The starting design was an antibody Fv directed at a Fic family protein from Prevotella, or possibly one domain of it. It sat mainly against a helical face of the target and the neighbouring loops. All structures and binding effects described here were predicted computationally, and none was measured.

Target sequence: MMPTSNHQQKEVLTALLTGERHIQKLMNVCGYKDRDSFRKSVLNVMIEKEWVTMTLPDKPKSKSQRYVITEKDKKEI

Starting design: VH: EVQLVESGGGLVQPGGSLRLSCAASGFTFSDSLMNWVRQAPGKGLEWVSYIDQFDDLTYYADSVKGRFTISRDNAKNSLYLQMNSLRAEDTAVYYCARQYWDRSSRRGDWHWGQGTLVTVSS VL: DIQLTQSPSSLSASVGDRVTITCQASQDIDYDLNWYQQKPGKAPKLLIYDASKLGTGVPSRFSGSGSGTDFTFTISSLQPEDIATYYCQQDYDYNSLTFGGGTKVEIK

Residues are numbered sequentially along each chain, without an antibody numbering scheme. Heavy CDR-H2 lay along target H7, K10, L13, T14 and L17. In CDR-H3, heavy W101 covered target T18, G19, E20 and V68, flanked by salt bridges to target E20 and E71. Light-chain aspartates faced target R21 and K25. Each mutant was compared with the template, the best design up to that point.

The first mutant, heavy F54->A, removed a CDR-H2 ring that rested on target K10, L13 and I77. The modelled interaction got weaker, and no reliable pose emerged. A methyl group probably could not cover this largely hydrophobic patch.

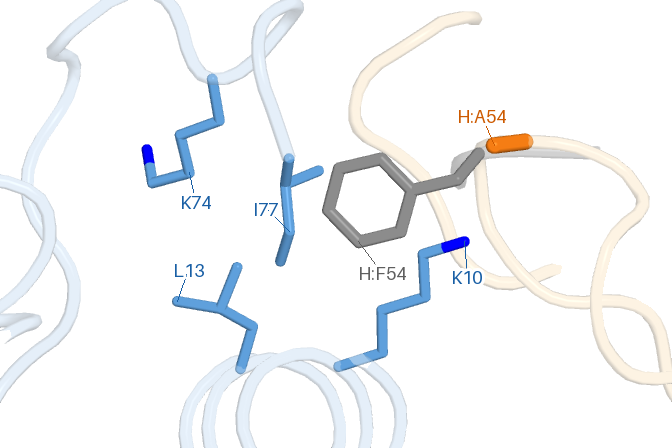
Heavy F54->A laid onto the earlier pose, with the old side chain in gray, the new one in orange, and target K10, L13, K74 and I77 in blue. Only one of the repeated predictions is pictured each time, with dashes for its possible hydrogen bonds; some don't hold up in repeat predictions, and the text doesn't count them.

Heavy F54->W put a larger ring at the same position. This mutant was less likely to bind, by the model, and its placement was also uncertain. The indole may have been too bulky for the site, and phenylalanine was retained.

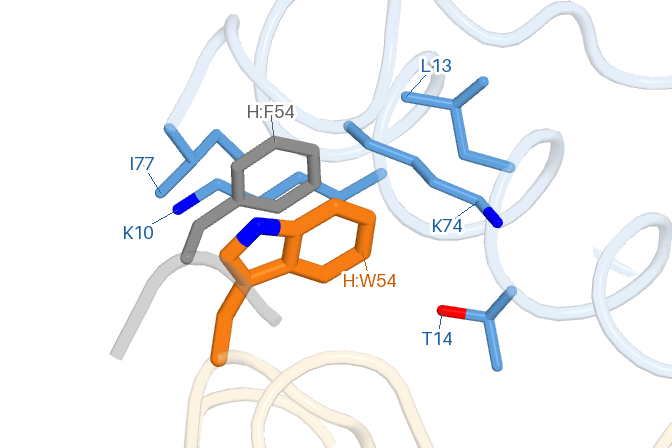
Heavy F54->W with target K10, L13, T14, K74 and I77.

Light Y94->L replaced a CDR-L3 tyrosine lying against target A15, K25 and V29. The modelled interaction got stronger, and this mutant became the template. Leucine kept A15 and K25 and touched target R21 in place of V29. A compact aliphatic side chain may have fitted better between alanine and the hydrocarbon stems of the basic residues.

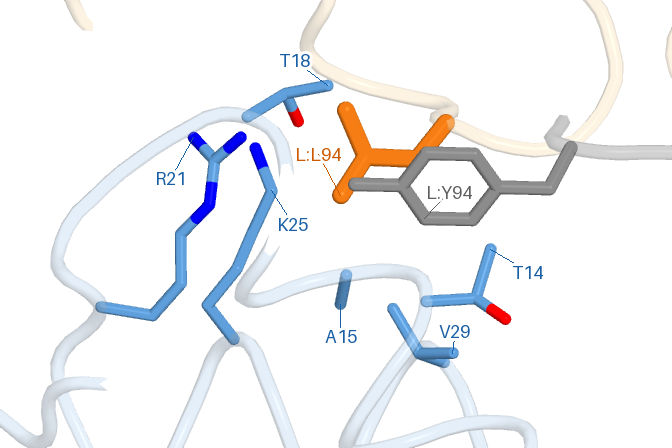
Light Y94->L with target T14, A15, T18, R21, K25 and V29.

Heavy D56->R reversed the charge of a CDR-H2 residue that formed a salt bridge with target K10. By the model, binding became less likely. The arginine placed a positive charge beside K10, so attraction had presumably turned to repulsion. A new salt bridge from light D50 to target R66 did not make up for it, and the template stood.

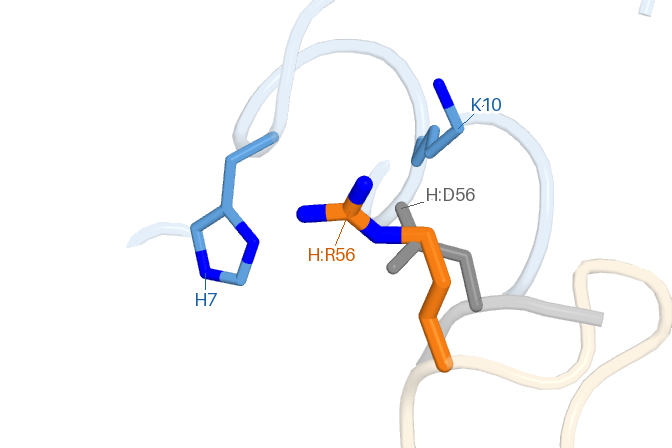
Heavy D56->R with target H7 and K10.

In light D91->H, the substituted CDR-L3 aspartate had made a backbone hydrogen bond to target K25. The result was a stronger modelled interaction, and the substitution was carried forward with light L94. Histidine only grazed target T18, R21 and K25, while light D32 gained a salt bridge to R21 and several heavy-chain contacts shifted. The benefit may have been indirect, since the histidine's own contacts did not explain it.

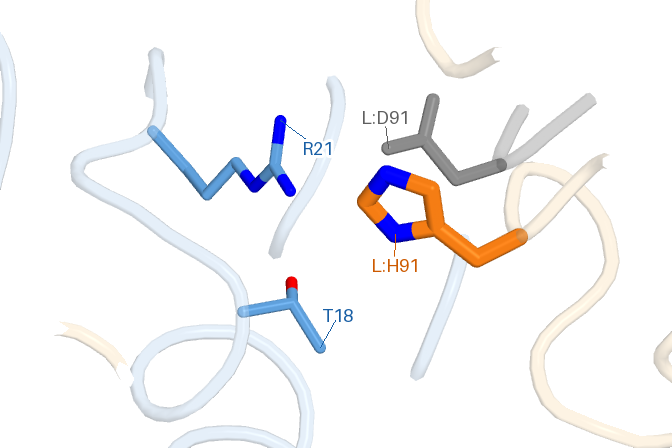
Light D91->H with target T18 and R21.

Heavy F54->I exchanged the ring, now touching target K10, L13, K74 and I77, for a branched aliphatic group. The modelled interaction got much weaker, and the template was unchanged. Isoleucine reached K10, L13, T14, L17 and I77 but not K74, and heavy L33 and Y50 lost their contact with target T14. Together with the alanine and tryptophan mutants, this suggested that the patch needed the size and flat shape of a phenyl ring, beyond hydrophobicity alone.

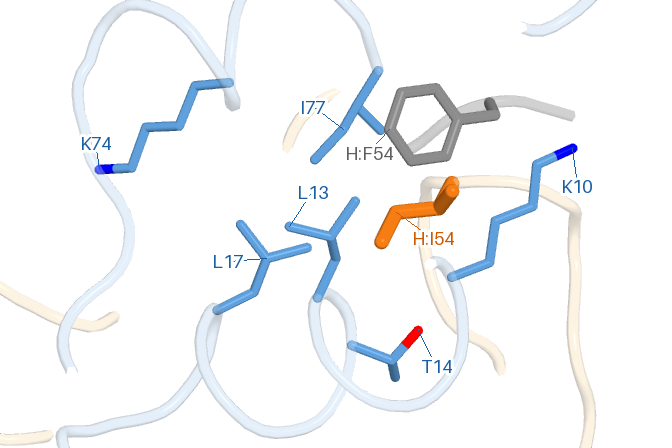
Heavy F54->I with target K10, L13, T14, L17, K74 and I77.

Light Y92->S shortened a CDR-L3 residue that had a backbone hydrogen bond to target K25. The mutant was less likely to bind, by the model, and was set aside. Serine made only marginal contact with K25. The tyrosine side chain may have helped hold the loop where that bond could form.

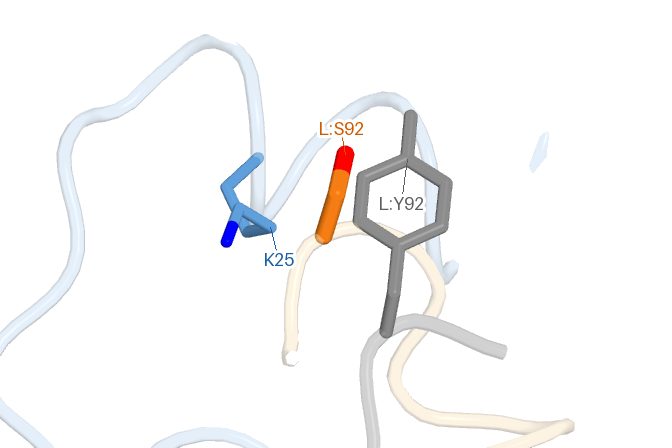
Light Y92->S with target K25.

Heavy L57->I moved the branch point of a CDR-H2 side chain that leaned on target K10 and E11. Despite the conservative chemistry, the modelled interaction became far weaker, so leucine stayed. Isoleucine kept both contacts and added target H7, which left the loss unexplained by its contacts. Branching next to the backbone might have strained the loop.

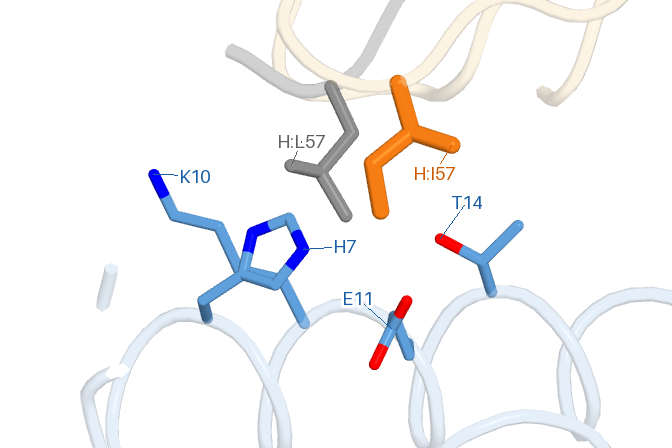
Heavy L57->I with target H7, K10, E11 and T14.

Light D32->W placed an indole in CDR-L1, where aspartate had formed salt bridges with target R21 and K25. The model made this mutant much less likely to bind, and it was not kept. Tryptophan lay against both residues, and light Y31 gained a hydrogen bond to target H22, but the charge pairing was gone. This basic patch appeared to favor a small anion over a large neutral surface.

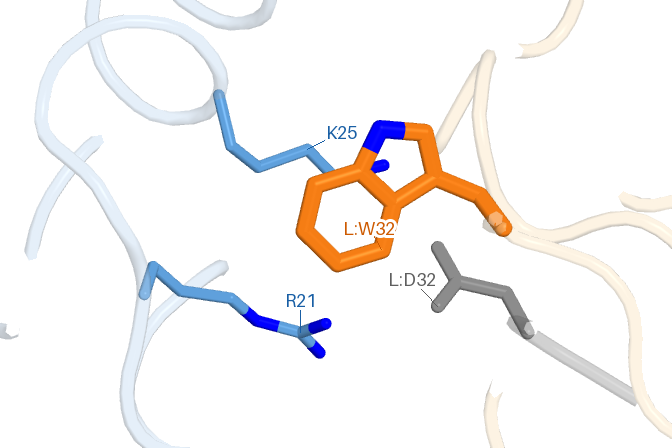
Light D32->W with target R21 and K25.

Heavy D52->G removed a CDR-H2 side chain that only brushed target K10 and T14. The modelled interaction strengthened, and heavy G52 joined light H91 and L94 in the template. Glycine itself hardly met target T14 and L17, but heavy L33 shifted from those residues to target T18, which heavy Q99 also touched again. Removing a poorly paired carboxylate, or freeing the backbone, may have let the loops settle more favorably.

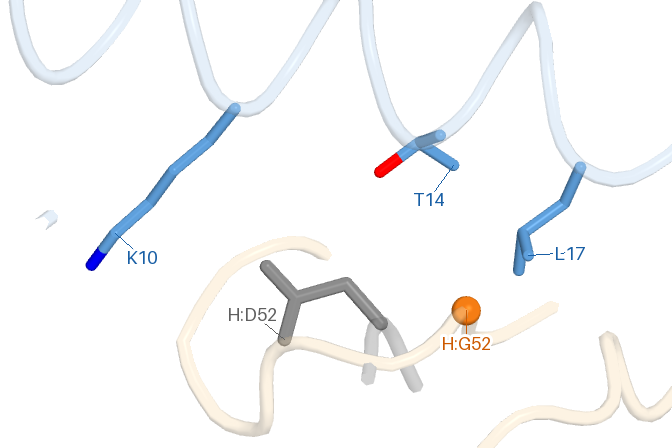
Heavy D52->G with target K10, T14 and L17.

Heavy L57->H introduced a polar ring where leucine still contacted target K10 and E11. A weaker modelled interaction followed, and the template was retained. Histidine kept those contacts, reached target T14 and hydrogen-bonded to E11, but heavy R103 lost its packing against target V68 and I69, and light L94 lost target V29. The local gain may have come at the cost of fit elsewhere.

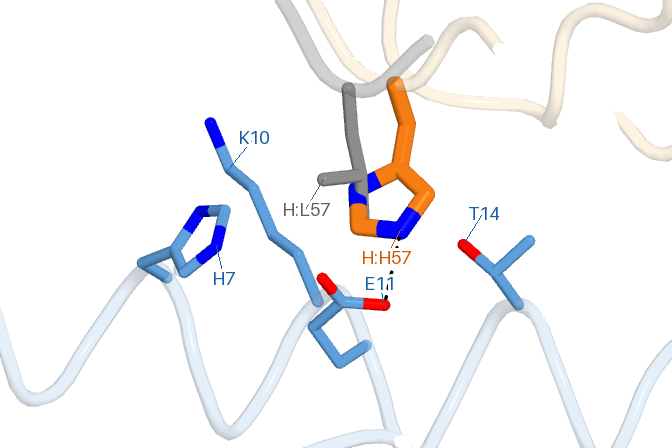
Heavy L57->H with target H7, K10, E11 and T14.

Heavy R106->M removed the charge from a CDR-H3 residue paired with target E20. The modelled interaction was essentially unchanged, and the substitution was not adopted. Methionine scarcely reached E20, suggesting that the salt bridge had contributed little, perhaps because water competed for both charges.

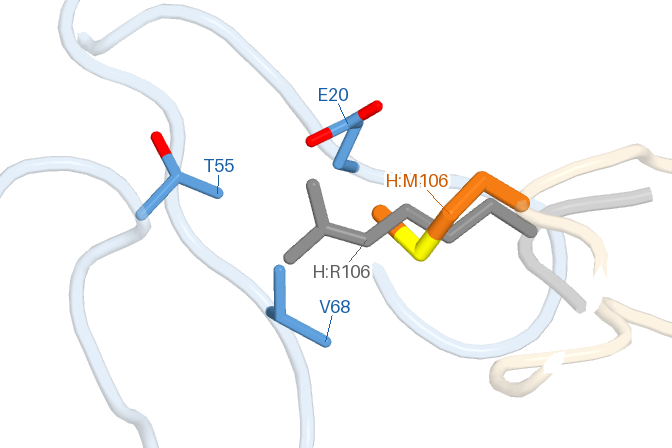
Heavy R106->M with target E20, T55 and V68.

Heavy L57->A trimmed the leucine on target K10 and E11 to a methyl group. By the model, binding was about as likely as before, and the template kept leucine. Alanine was only in slight contact with target H7, K10 and T14. Leucine's packing therefore seemed dispensable, and isoleucine and histidine had more probably introduced a poor fit than removed something useful.

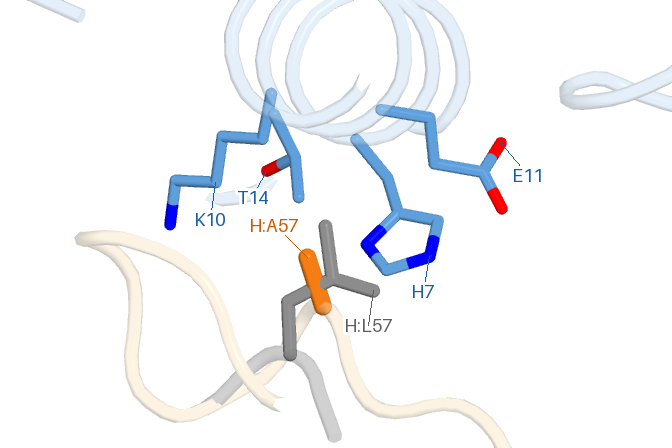
Heavy L57->A with target H7, K10, E11 and T14.

Heavy L106 was tested as R106->L, again replacing the partner of target E20. The modelled interaction held steady, as did the template. Like methionine, leucine made little contact with E20, supporting the inference that this position did not need a charge.

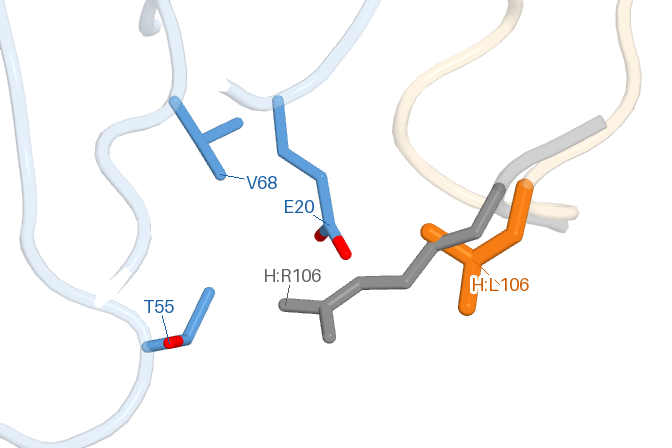
Heavy R106->L with target E20, T55 and V68.

Heavy R103->F replaced a CDR-H3 arginine that ran along target V68, I69, T70 and E71, hydrogen-bonding to the I69 backbone and forming a salt bridge with E71. The mutant was neither clearly more nor less likely to bind, by the model, and arginine remained. Phenylalanine kept only the packing on V68 and I69. Hydrophobic contact with this strand may have offset the lost polar bonds.

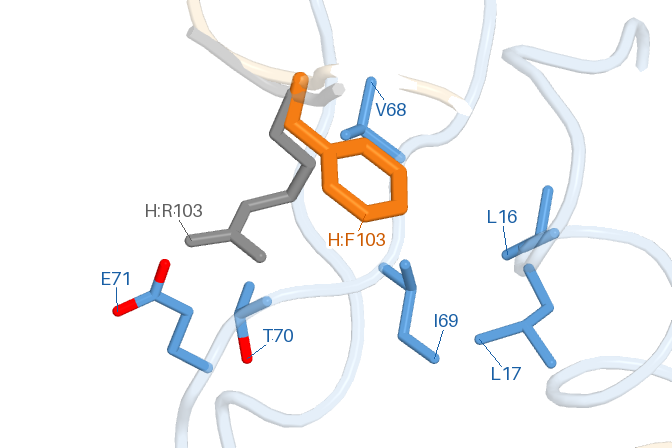
Heavy R103->F with target L16, L17, V68, I69, T70 and E71.

The best design overall carried heavy D52->G and light D91->H/Y94->L. Its modelled interaction was far stronger than that of the starting design, and its interface was predicted with confidence. In this structure, light H91 hydrogen-bonded to target R21 and made a backbone hydrogen bond to K25, while light L94 rested on target A15, K25 and V29.

Final design: VH: EVQLVESGGGLVQPGGSLRLSCAASGFTFSDSLMNWVRQAPGKGLEWVSYIGQFDDLTYYADSVKGRFTISRDNAKNSLYLQMNSLRAEDTAVYYCARQYWDRSSRRGDWHWGQGTLVTVSS VL: DIQLTQSPSSLSASVGDRVTITCQASQDIDYDLNWYQQKPGKAPKLLIYDASKLGTGVPSRFSGSGSGTDFTFTISSLQPEDIATYYCQQHYDLNSLTFGGGTKVEIK

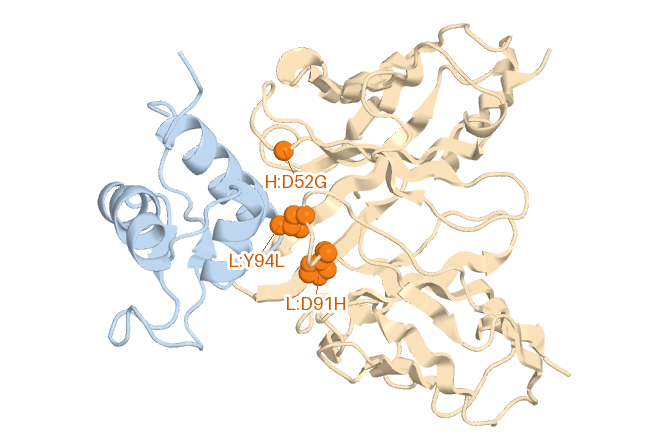
The whole final complex, with the target in pale blue, the binder in pale orange, and side chains differing from the start as orange spheres.

For this target, the predictions favored phenylalanine at heavy 54 against target K10, L13 and I77, with aspartates at heavy 56 and light 32 facing target K10 and K25. They also favored glycine at heavy 52 and, in CDR-L3, histidine at light 91, tyrosine at light 92 and leucine at light 94. Heavy W101 covered the target surface from T18 to E20 and V68 in both the starting and final designs, but its importance was not tested. Heavy 103 and 106 tolerated hydrophobic replacements, and heavy 57 accepted leucine or alanine. The predictions disfavored smaller, larger or branched replacements for heavy F54, a positive charge beside target K10, a bulky neutral group at light 32, serine at light 92, and isoleucine or histidine at heavy 57.